Nanobody design against a phage XkdN-like protein

This site posed a mixed chemical problem. Leucine, methionine and aromatic side chains lay among charged and polar ones, on helices and flexible-looking loops, so a binder had to cover greasy surface without stranding charges away from water.

The target was a phage XkdN-like protein, possibly a single domain of it: MKNITVEMLLENSKKIEKKDTVKVKVEELNGAVLELEVLNRMEILDILSSNSTDKDSELIYTAGKIFKDEKLITKLGCQMNPIEVVPKVLSQSTIVNISELLMKKAGWNEKFTVEEVVEEIKN

The starting binder was a 116-residue nanobody: EVQLVESGGGLVQAGGSLRLSCAASGSIAGVLIAGWYRQAPGKQRVVVASIDSGGDTLYSNSVKGRFTISRDNAKNTVYLQMNSLKPEDTAVYYCWLLFSRKANYWGQGTQVTVSS

In silico complex, binder last:
């Protein structure tokens, strides 16, 4: 039997702070893999209720570390509004699809994004 | 365009209760998320409570156990029952309805003032 140690608690704290991620193959980038953090519902509510005119891009910007790369932001001239990087490098259809996945991973998949595909039911 | 009309705010003693109502000008059956937000003087507007189309609720830690969000689709109204009110709950309370990622609406706000 072991007593709990400070080191055990500190190691577990690091695991608790680790965010889940999801990897997405981006077809328009020849199947390159984009890694995104899974956003929690409070983070999503903050974005959806904001004054932003492009909430899908804001979701993706928030979730994706690669979009915060300062060289990318500077080269695309987005220093004053870094979120604009997203629609400059991804098509609108890709942005919508990725934002739907982020909503699904936060637990809103049945309520927001999954259109029921008409399937033939075998009887 | 949907119009939201909030009511039920006012002045109340600490420990008291208020029930806020948010009446929509049209059907709320299609609302994906309904929320109550509040803005205290000098602070940003923050989420207090939300309820989604499946009935799942989310509360900020500061109101959990004291506030209850609900919706009545037949009356096209969203409610916030506020119990055990504290002076820290003093704020303008706003109703927010999300119909899609591009169609969301805010109410005008109703003042809640909790005296000590």

Every structure and outcome here was computed, and none came from an assay. Numbering runs sequentially along each chain, rather than by an antibody scheme. All swaps were in the binder, and each design was compared with the parent sequence, meaning the best one up to that point.

1. I33W with D56E ranked far worse. In CDR1, I33 had rested against target L45 and W108, while binder D56 in CDR2 only grazed target R41. The model could not place this variant reliably. Tryptophan may have crowded the contact, but the swaps were not separated.

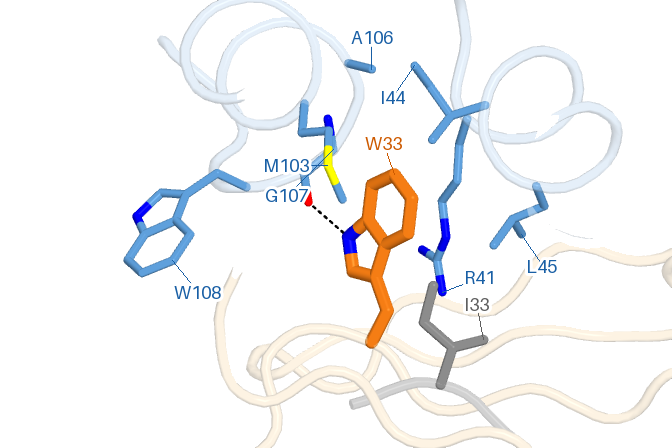
I33W near target L45 and W108, with the old side chain gray, the new one orange and target residues blue. The close-ups each come from a single predicted structure, whose polar contacts are dashed; the text goes by what most predictions agree on, which may be fewer bonds.

2. D52G plus L58G was predicted to weaken binding greatly, leaving no dependable pose. Within CDR2, D52 had brushed target R41 and W108, and L58 had lain against R41 and M42. Glycines plausibly removed packing and loosened the backbone.

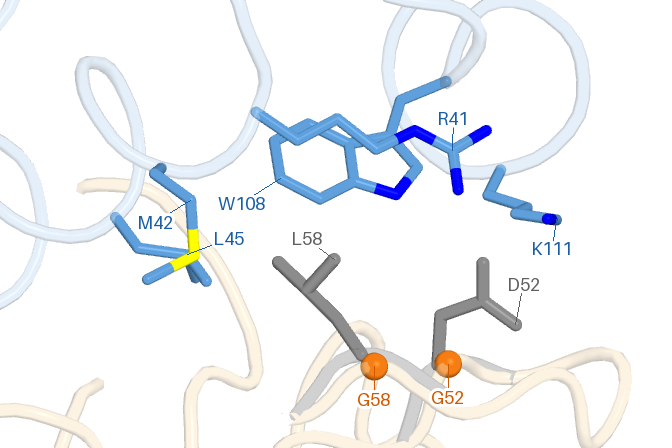
D52G and L58G laid onto the earlier pose, near target R41, M42 and W108.

3. L58G with N104H also underperformed badly in silico, with no settled placement. N104 in CDR3 had only skimmed target L48 and K55. Losing the leucine's cover over target R41 and M42 was the common suspect in this design and the previous one, though unproven.

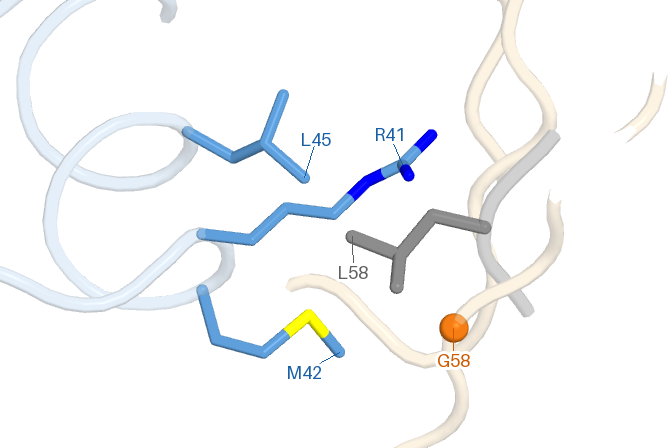
L58G beside target R41, M42 and L45.

4. I33L alone made the modelled interaction much weaker, and the pose became uncertain. Leucine matches isoleucine in size and greasiness but branches farther from the backbone. That suggested the fit against target L45 and W108 depended on shape.

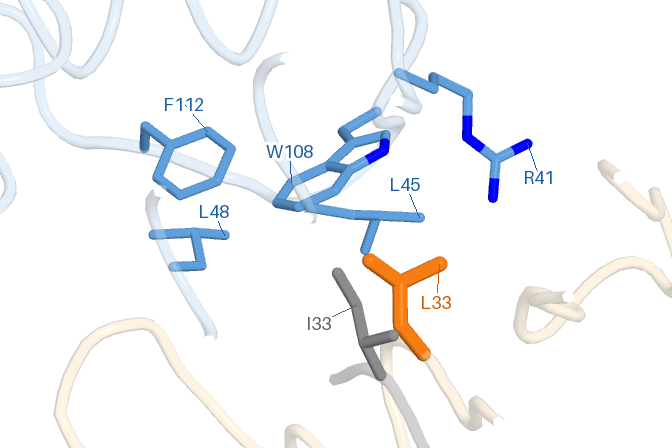
I33L near target L45 and W108.

5. I33V with L58F ranked worse, though less severely, and again gave no trustworthy pose. Valine kept the branching but offered less surface to target L45 and W108, while phenylalanine brought a rigid ring to the position facing R41 and M42. Either could have cost packing.

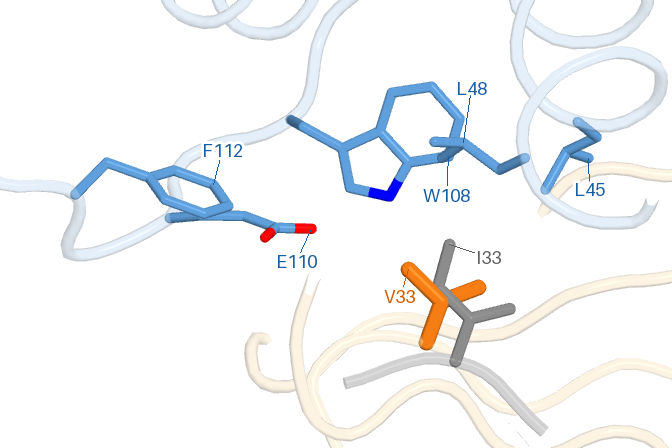
I33V near target L45, L48 and W108.

6. S53K with K102Y was predicted to strengthen binding. Position 53 in CDR2 made no persistent contact before or after. In CDR3, K102 had likewise been unengaged, but Y102 lay against target K55 and hydrogen-bonded to its backbone. A tyrosine ring suits lysine's hydrocarbon stem, making this the likelier contributor. Both swaps entered the parent sequence.

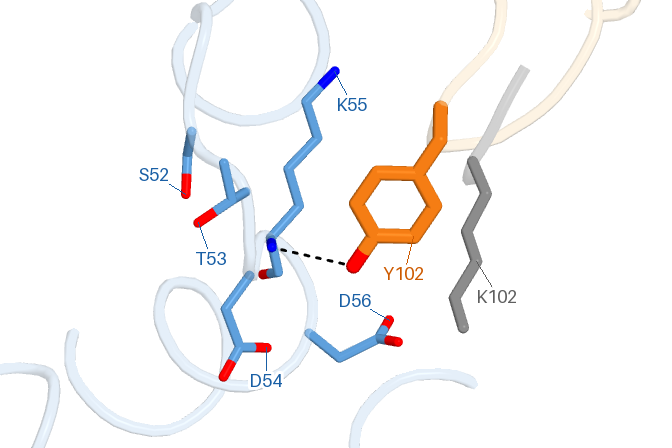
K102Y beside the target stretch from S52 to D56.

7. I33Y with R101G was far less likely to bind, by the model, and could not be positioned with confidence. R101 in CDR3 had formed a salt bridge with target D56 and hydrogen bonds to S99 and, through its backbone, K55. Glycine deleted that side chain just as tyrosine disturbed the sensitive position 33, so blame was unclear.

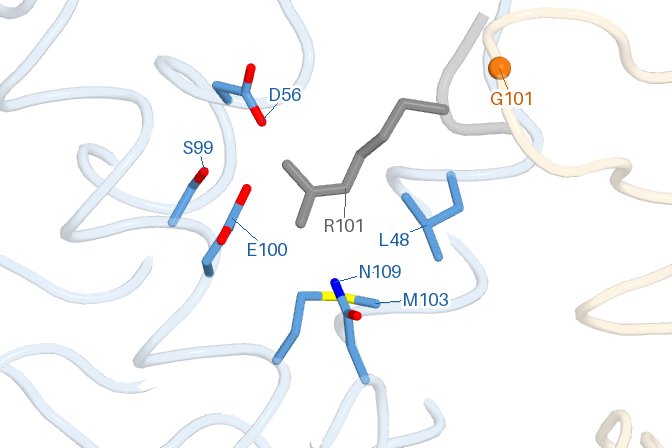
R101G laid onto the earlier pose, near target D56, S99 and M103.

8. W96N on its own ranked far worse, with no reliable complex. This CDR3 tryptophan had spread across target L45, L48 and S49. A small, polar amide presumably could not replace a broad ring over leucines.

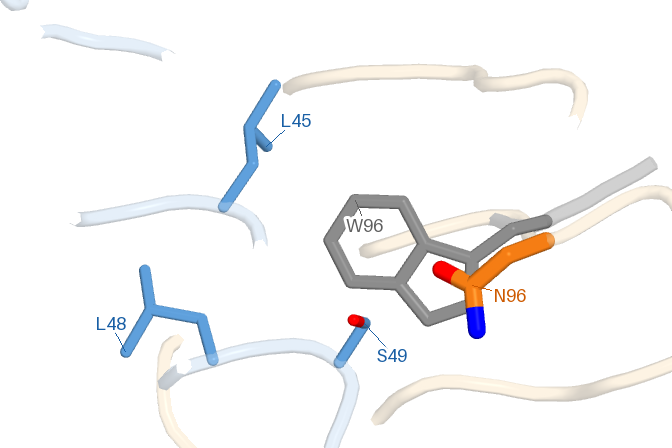
W96N facing target L45, L48 and S49.

9. L32K with Y102N left predicted binding about unchanged. In CDR1, the previously unengaged position 32 now leaned on target E110 and F112 and hydrogen-bonded to the K111 backbone. Binder I33 and L98 also reached F112. However, N102 lost the tyrosine's hold on target K55, so gains and losses may have cancelled. Neither swap was kept.

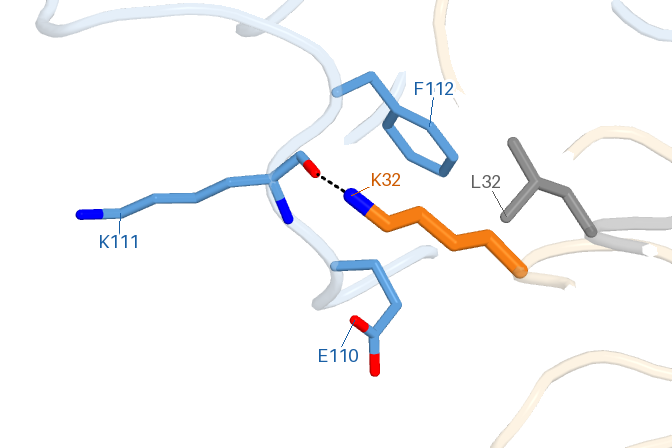
L32K beside target E110, K111 and F112.

10. With D56T and R101A, the modelled interaction got much weaker and the placement doubtful. In the parent sequence, binder D56 paired with target R41, and binder R101 with the target's own D56. Both salt bridges were removed together, and alanine offered little packing in exchange.

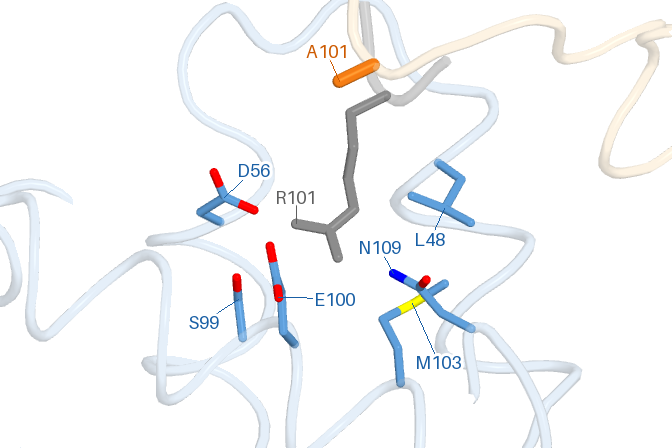
R101A laid onto the earlier pose, near target D56, S99 and M103.

11. S50Y plus Y102H underperformed by a wide margin in silico and yielded no convincing pose. S50 in CDR2 had just reached target L45, perhaps leaving too little room for a ring. Histidine may also have been a poor substitute for tyrosine against target K55.

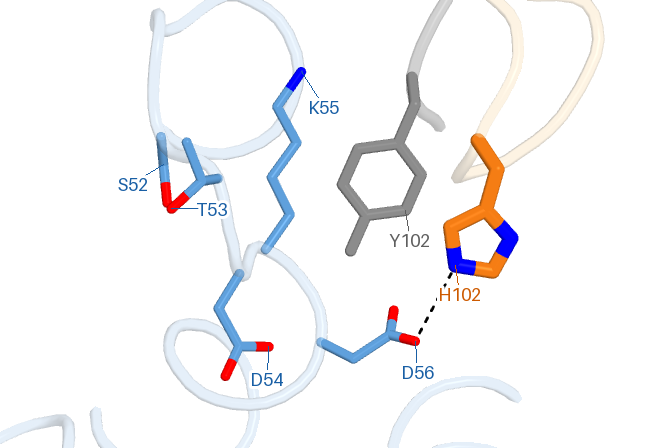
Y102H near target D54, K55 and D56.

12. I33L with L58W ranked far worse, its pose unresolved. I33L had already done comparable harm by itself, so this revealed little about whether tryptophan could fit against target R41 and M42.

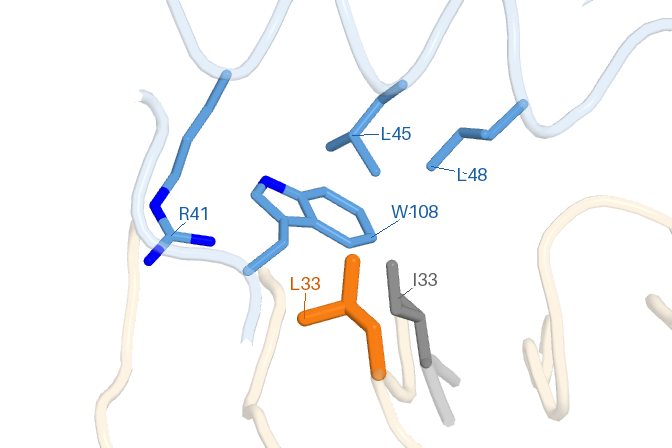
I33L among target R41, L45, L48 and W108.

13. The single swap L98N was predicted to weaken binding sharply, and no firm pose emerged. L98 in CDR3 had made only glancing contact with target L48, which did not explain so large a loss. It may have supported the loop's shape.

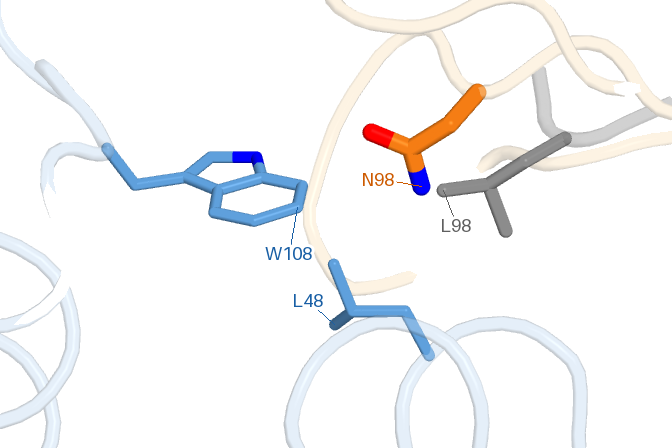
L98N near target L48 and W108.

14. R101M alone outperformed the parent sequence in silico and was carried forward. Arginine's salt bridge to target D56 and hydrogen bond to S99 disappeared, but its backbone bond to K55 survived. Methionine nestled among target L48, K55, D56, M103 and F112, and its backbone hydrogen-bonded to that of F112. Binder I33 also gained contact with F112, and Y102 bonded to the target D56 backbone. This spot apparently suited a long, flexible, nonpolar chain better than a charged tip.

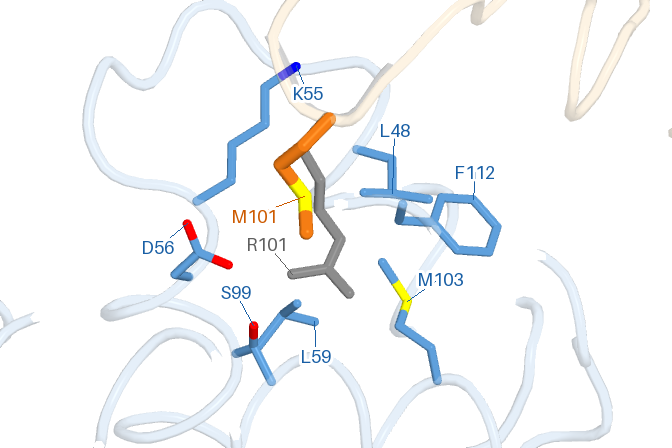
R101M with the old binder laid onto the new pose, among target L48, K55, D56, M103 and F112.

15. F99T with M101L ranked worse. Position 99 in CDR3 had no lasting target contact in either form. L101 stayed on target K55 and D56 but lost L48, M103 and F112. Branched leucine probably lacked methionine's reach, although an indirect effect of F99T remained possible.

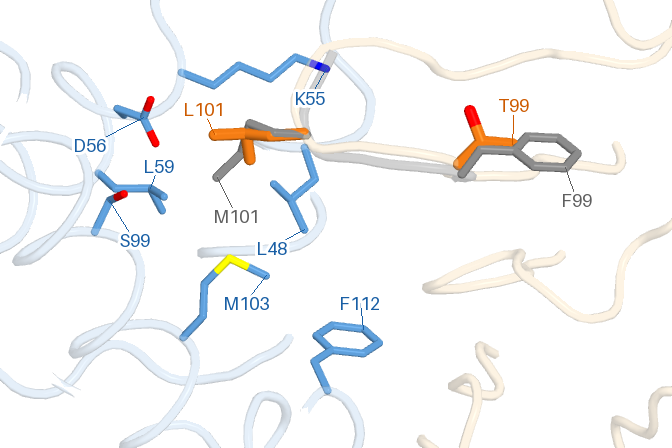
M101L and F99T near target K55, D56, M103 and F112.

16. L32T with G54E was less likely to bind, by the model. L32 had by now settled against target F112, whereas threonine only grazed E110. In CDR2, G54 had brushed target E110, and E54 instead touched and hydrogen-bonded to N109. Binder I33 lost F112, and K53 lost E110. The new polar contact seemingly did not repay the lost packing.

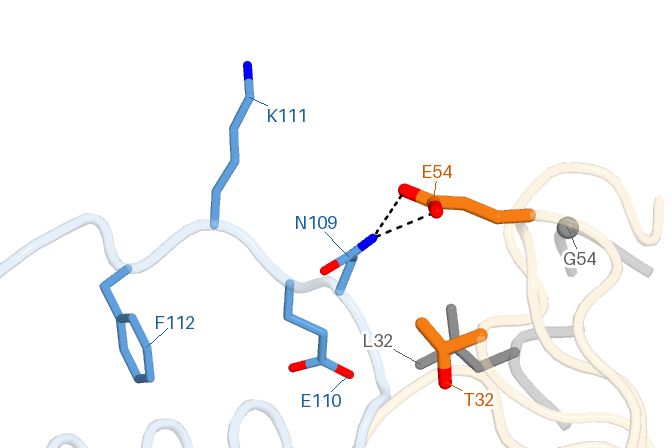
L32T and G54E beside target N109, E110 and F112.

17. I33F alone made the modelled interaction far weaker, with no credible pose. Isoleucine had been fitting against target L45, W108 and F112. The flat, larger ring was probably the wrong shape, consistent with the other replacements tried there.

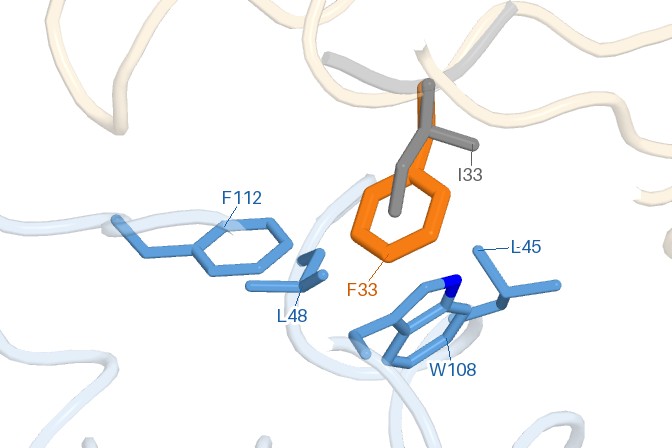
I33F laid onto the earlier pose, near target L45, W108 and F112.

18. G54R ranked about the same and was not kept. Glycine's faint contact with target E110 gave way to an equally faint one with N109, suggesting that the arginine pointed mostly into solvent.

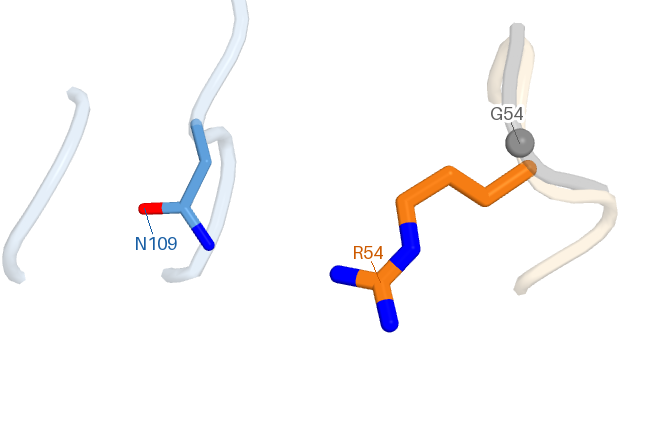
G54R near target N109.

The best design overall was design 14, carrying S53K, R101M and K102Y. It ranked far better than the start, though its predicted interface was only moderately confident.

Its sequence was: EVQLVESGGGLVQAGGSLRLSCAASGSIAGVLIAGWYRQAPGKQRVVVASIDKGGDTLYSNSVKGRFTISRDNAKNTVYLQMNSLKPEDTAVYYCWLLFSMYANYWGQGTQVTVSS

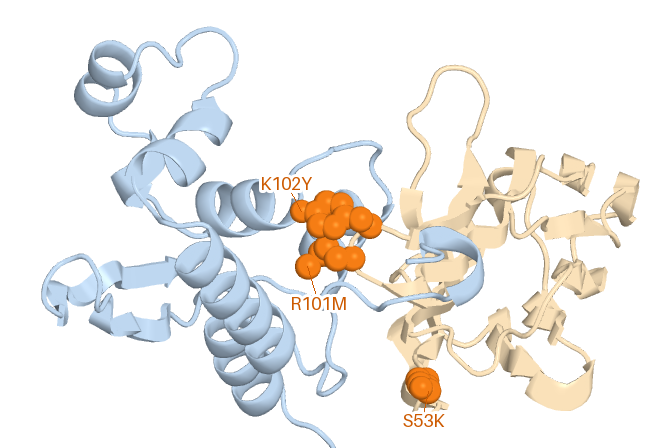
The final complex, with the target pale blue, the binder pale orange and side chains that differ from the start as orange spheres.

For this target, the predictions favored closely fitted nonpolar side chains with polar contacts around them. The best-supported binder choices were isoleucine at 33 against target L45, W108 and F112, tryptophan at 96 over L45, L48 and S49, leucine at 98, and methionine at 101 reaching L48, M103 and F112. Tyrosine at 102 appeared useful for both packing and hydrogen bonding along target T53 to D56.

Binder L32 on target F112, L58 on R41 and M42, and D56 paired with R41 also looked worth keeping, though none was changed in isolation. Framework residues Y37 and W106 met target S49, and V47 met M42, but these went untested.

The predictions argued against reshaping position 33, putting small polar residues at 96 or 98, and stripping 58 or 101 down to glycine, although those glycines always came with another swap. Above all, they favored covering the target's hydrophobic surface snugly, even at the price of the salt bridge from position 101.